Side-chain swaps in a minibinder against (3R)-hydroxymyristoyl-ACP dehydratase

The surface covered on this target, the (3R)-hydroxymyristoyl-ACP dehydratase of an unclassified Psychromonas, is a largely nonpolar patch between a helix and neighboring strands, bordered by a loop carrying aromatic and acidic residues. An 85-residue minibinder meets it mainly through its second helix and fourth strand. All structures and outcomes here are computed rather than measured, with each ranking reflecting how a structure prediction model judges that variant's interface.

Target sequence: MNNNIDLHKPLLVKQSVSENEATLVLKIEDNIAYFSGHFDENPILAGVVQLDWAIYYANKFFACGDVFLGMEVIKFQQPILPNTEIILTLRWQEDKQKLYFDYSDSEQVKYASGRIKLKAEQSDI

Starting binder sequence: NEEEISVEEAKRILKRIAKKYEESKNEILKRIVRFFVSIPIVKASISKKEFKGFEFRVLVIETKDGEILEFWIDKKGGLLNFKVN

Here is the predicted structure of the unmutated complex.
Amino acid sequence: MNNNIDLHKPLLVKQSVSENEATLVLKIEDNIAYFSGHFDENPILAGVVQLDWAIYYANKFFACGDVFLGMEVIKFQQPILPNTEIILTLRWQEDKQKLYFDYSDSEQVKYASGRIKLKAEQSDI
Amino acid sequence: NEEEISVEEAKRILKRIAKKYEESKNEILKRIVRFFVSIPIVKASISKKEFKGFEFRVLVIETKDGEILEFWIDKKGGLLNFKVN
């Protein structure tokens, strides 16, 4: 492991992407910068970072906005810890401008899920 | 277990959490955090939760829209996690 690299994203191991849906296998390495100071003896991935990553990948694969307007039905059932392999499932619902996300693992353990309301920047230029 | 706190104190806690992110170059993350700081709060409390033998402080707020938000926080006011019903 290289402790000199400031990493703000997980390792993307696999992806399966369609027009409005994606399934991503992520390795949550222990050198991710968001673990530093969060927390000294119990590193846990912050919930706001989990939302940020869902939006980041959605913007990478879908024609969706990146302006966070709010969320619905957010559940964080278990903390995501370093060295966890996570399956992030995304679905963009264009007519409602909502991003559905689910963080689970291969044994179907649920970590987090919800719906994020997004809009594009005002950019009809 | 659960101790009621003033809305003003809850807002101060959320603003301290938000300061951790103010210098970030990640604009999406900053927008997420600013959204949480600006939620109208009706009621707030501090409770405790345990995970794998470690105890965390939890800020629990009830919003004007009737939602319950839980913010898991460390001793320094950093945000661990949150829950929305």

Every swap is made in the binder, on the best design so far, called the incumbent.

I32L alters a second-helix isoleucine that touches target V48, L51, D52 and F68. The design ranks about the same, and the starting sequence remains the incumbent. The binder shifts, and leucine trades target D52 for M71, suggesting that this spot tolerates another nonpolar shape of equal size.

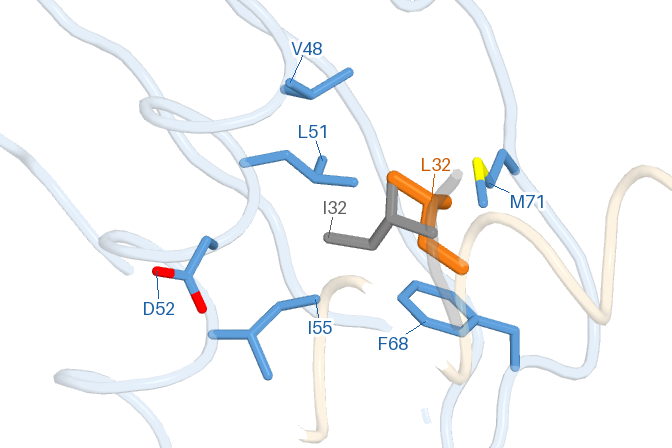
Binder swap I32L, with the old side chain gray, the new one orange, and target V48, L51, D52, I55, F68 and M71 blue. These views use one predicted model apiece and draw its polar contacts as dashes; the discussion ignores those that don't recur across predictions.

F35S and L79M come together. Binder F35 lies along target F68 through M71, while L79, in a loop, touches target V48 and hydrogen-bonds through its backbone to H38. The pair ranks worse. Serine retains only F68, and the H38 bond disappears. Losing the ring is a plausible cause, though the two effects cannot be separated.

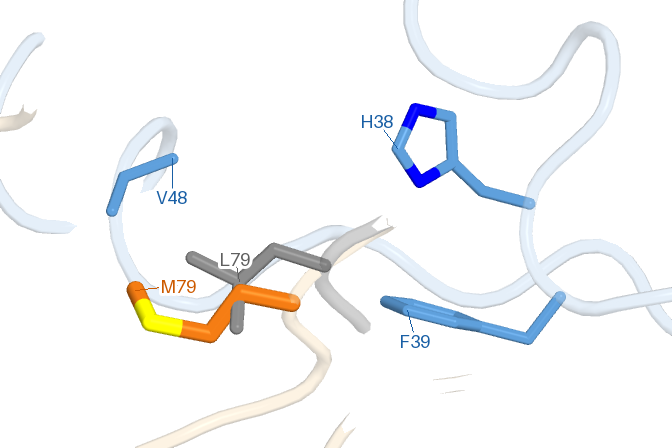
Binder swap L79M beside target H38, F39 and V48.

I32V shortens the side chain resting against target V48, L51, D52 and F68. It ranks worse. The binder shifts, with valine reaching only L51 and F68. Since leucine is tolerated, the position probably needs more bulk than valine supplies.

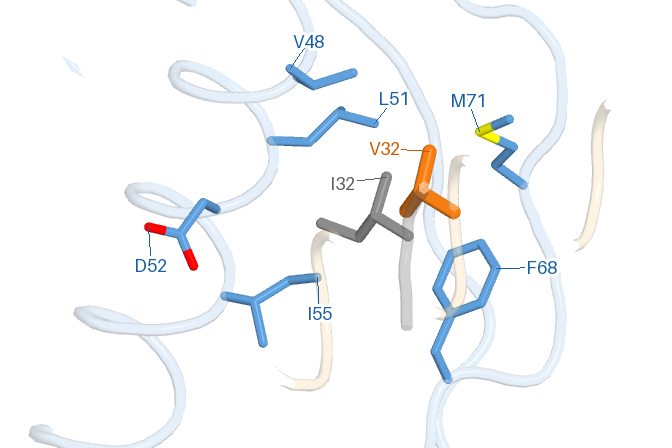
Binder swap I32V among target V48, L51, D52, I55, F68 and M71.

F35L replaces the ring covering target F68, L69, G70 and M71. The result is a worse ranking. Leucine finds no lasting contact, which suggests that a broad, flat side chain suits this stretch of strand.

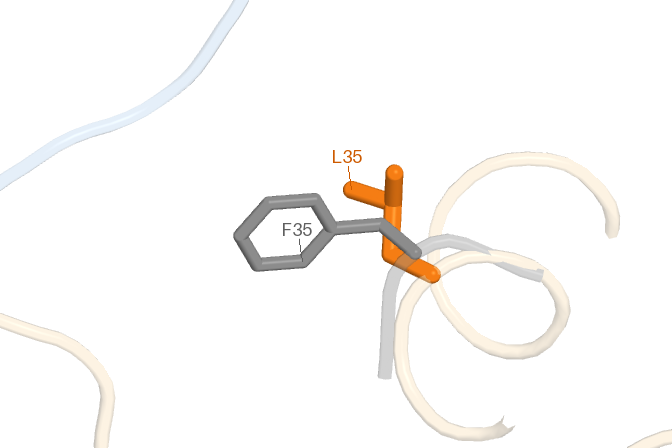
Binder swap F35L, with the old binder overlaid on the new pose and no target residue near enough to draw.

L29I changes a second-helix leucine in contact with target Y34, V48 and D52. This design ranks better and becomes the incumbent. Isoleucine keeps those partners and adds target V49, while binder N26 gains a hydrogen bond to target Y34. Branching nearer the backbone may fit the target helix more closely.

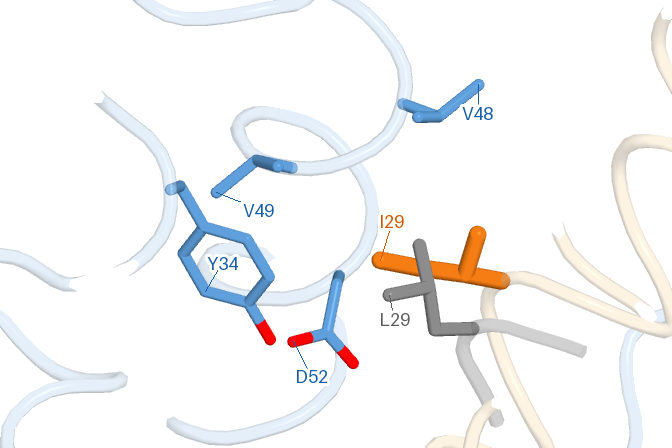
Binder swap L29I with target Y34, V48, V49 and D52.

R31E and V33W both fall in the second helix, where R31 hydrogen-bonds to the backbone of target D66 and V33 grazes target V48. Together they rank worse. Glutamate loses that bond and lies against target F68, and tryptophan still only brushes V48. A negative charge near acidic D66 may be unfavorable, but either swap could be responsible.

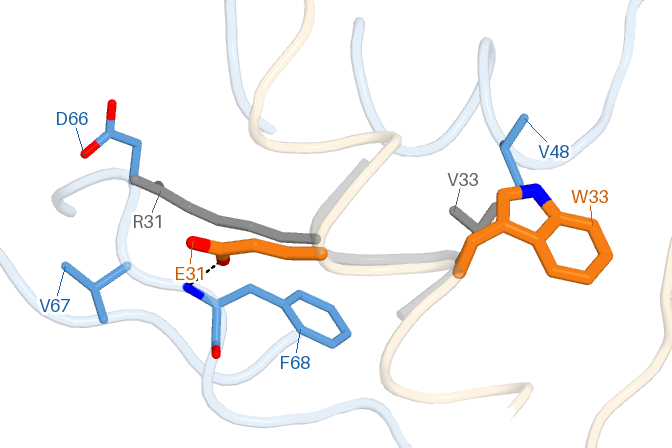
Binder swaps R31E and V33W with target V48, D66, V67 and F68.

Y21L is paired with V84L. Binder Y21, in the first helix, touches target V48; V84, in the fourth strand, touches target M71 and I74 and forms backbone hydrogen bonds with V73 and I74. The design ranks worse. Both leucines preserve these contacts, but binder N26 and I29 lose target Y34, and I29 also loses V49, so the cost may be indirect.

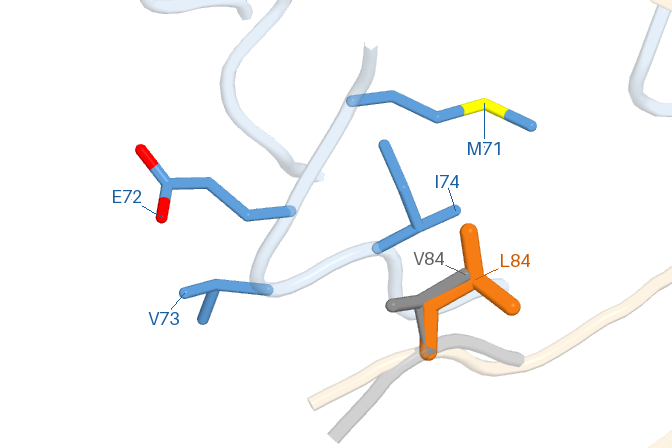
Binder swap V84L alongside target M71, E72, V73 and I74.

L80Y enlarges a fourth-strand leucine that sits against target F39 and I44 and shares a backbone hydrogen bond with G47. It ranks worse than the incumbent. Tyrosine keeps I44 and the bond but loses F39, perhaps because its long, rigid ring fits the space poorly.

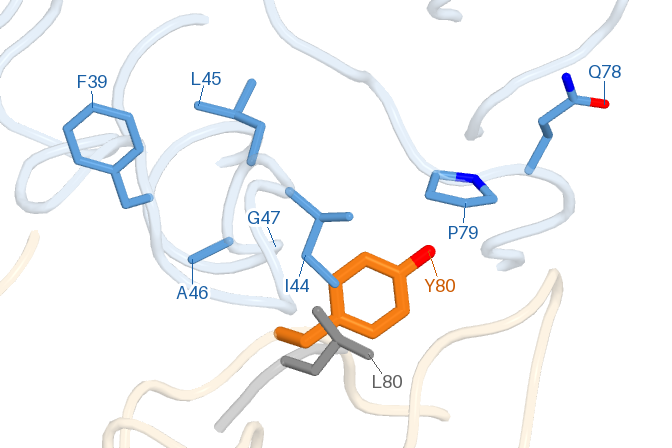
Binder swap L80Y amid target residues including F39, I44, A46 and G47.

G78N and K83D alter a loop glycine that skims target F39 and a fourth-strand lysine in marginal contact with target I74. The combination ranks better, and both swaps join L29I in the incumbent. Asparagine rests against target H38 and F39, while aspartate meets target K75 and hydrogen-bonds to the backbone of F76. Fuller loop coverage and an acid beside a lysine could each contribute.

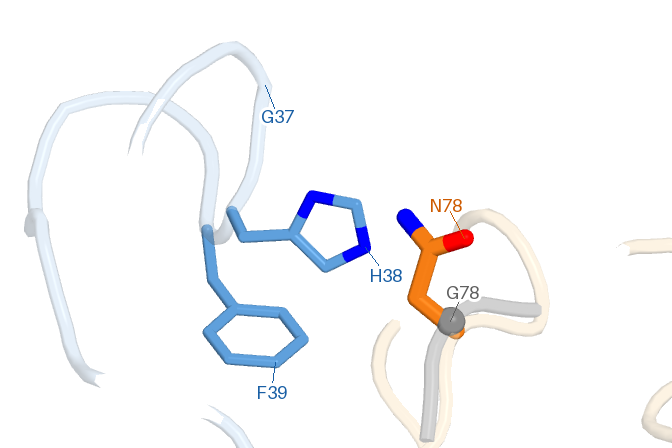
Binder swap G78N next to target G37, H38 and F39.

Y21M and N78D replace a tyrosine lightly touching target H38 and V48 and the asparagine against target H38 and F39. This pair ranks far worse. Neither new residue holds a steady contact. Aspartate may be poorly suited to an aromatic surface near target D40, although the missing tyrosine could matter too.

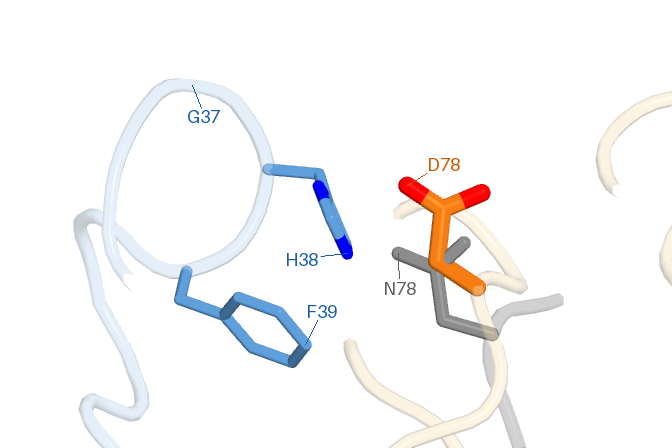
Binder swap N78D next to target G37, H38 and F39.

N78W puts tryptophan in place of that same asparagine against target H38 and F39. The design ranks better and takes over as incumbent. The partners are unchanged, so the likely gain is that a large ring covers the two target rings more fully.

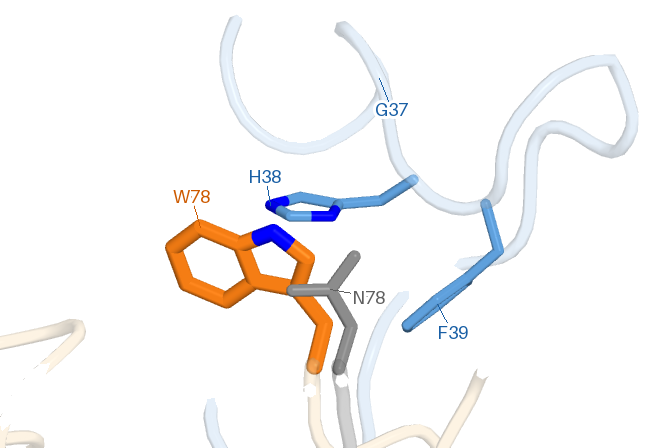
Binder swap N78W next to target G37, H38 and F39.

L80I moves the branch point of the leucine touching target F39 and I44. It ranks far worse. The backbone bond to target G47 survives, but both side-chain contacts vanish. Taken with the tyrosine result, this points to a need for leucine's particular shape.

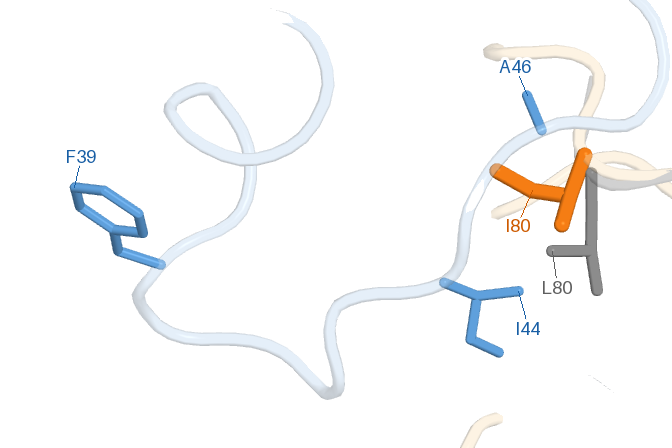
Binder swap L80I with target F39, I44 and A46.

K76D and W78S change the binder loop, where K76 forms a salt bridge with target D40 and W78 covers target H38 and F39. The ranking is far worse. Aspartate hydrogen-bonds to H38 in place of the bridge, serine has no stable partner, and binder D74 and L80 lose F39. Charge reversal and ring removal may both loosen the fit between the loops.

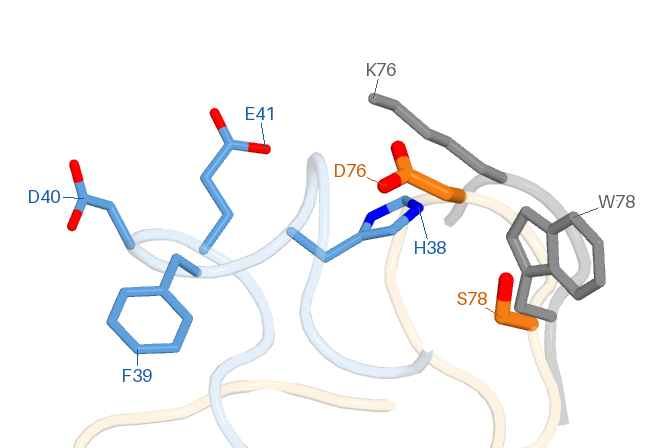
Binder swaps K76D and W78S with target H38, F39, D40 and E41.

I29F introduces a ring where isoleucine meets target Y34, V48, V49 and D52. The design ranks about level, so the incumbent keeps I29. Phenylalanine touches the same residues, suggesting that reaching V49, which the original leucine misses, matters more than branching itself.

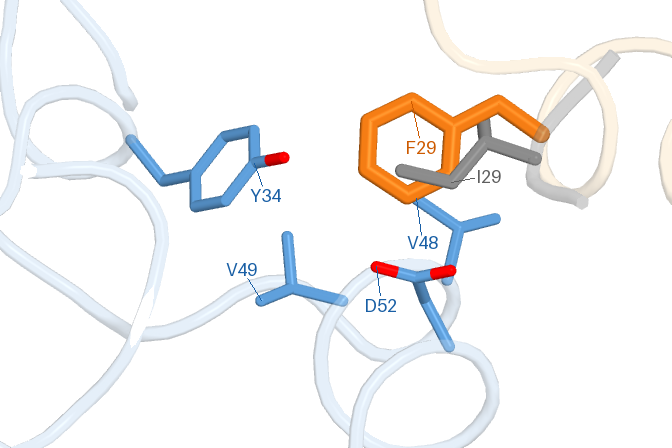
Binder swap I29F with target Y34, V48, V49 and D52.

K75N removes a binder loop lysine that only brushes target D40. It ranks far worse. Asparagine makes no persistent contact, and binder W78 loses target F39. These small changes hardly explain so large a drop, though the lysine's charge may help position the loop.

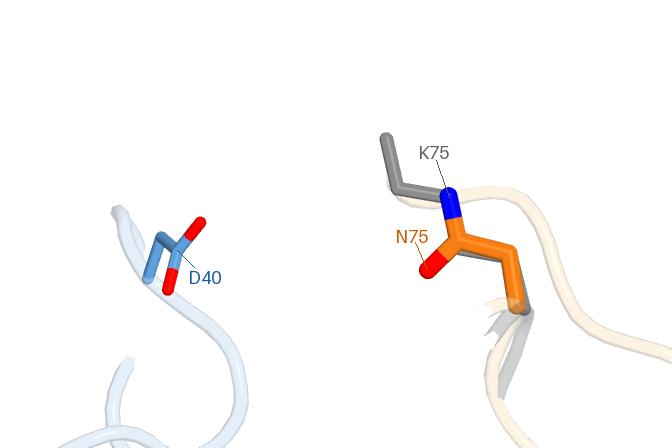
Binder swap K75N near target D40.

F82L trims a fourth-strand ring nestled among target G47, V48, L51, M71, I74 and F76. This design ranks far worse. Leucine merely grazes I74, binder D83 loses its bond to target F76, and binder V84 loses target M71. The ring appears to anchor the strand.

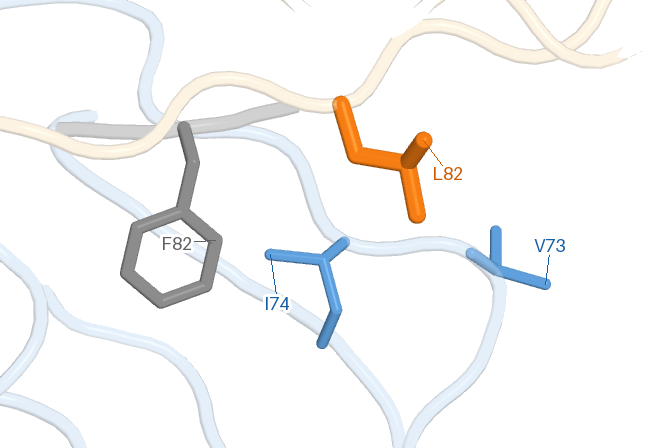
Binder swap F82L near target V73 and I74, with the old binder overlaid on the new pose.

The best design overall is the incumbent established by N78W. It carries L29I, G78W and K83D relative to the start, ranks far better than that sequence, and has a confidently predicted interface.

Final binder sequence: NEEEISVEEAKRILKRIAKKYEESKNEIIKRIVRFFVSIPIVKASISKKEFKGFEFRVLVIETKDGEILEFWIDKKGWLLNFDVN

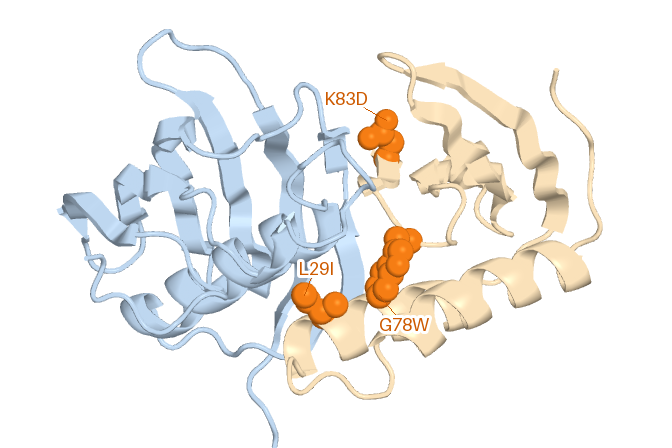
The whole final complex, with the target pale blue, the binder pale orange, and side chains that differ from the start as orange spheres.

The predictions favor a nonpolar core shared between the binder's strand and helix. On the strand, they favor phenylalanine at 82, spanning target V48, L51, M71 and F76, and leucine at 80 against target F39 and I44. On the helix, they favor phenylalanine at 35, isoleucine or leucine at 32, and isoleucine or phenylalanine at 29.

At the rim, the predictions favor tryptophan at binder 78 over target H38 and F39, and lysine at binder 75 near target D40. Binder Y21, R31, K76 and D83 also look useful, though their evidence comes only from paired swaps. For predicted binding, the changes to avoid are shrinking binder positions 32, 35 or 82, reshaping L80, and removing positive charge from, or probably adding acids to, the loop facing target D40.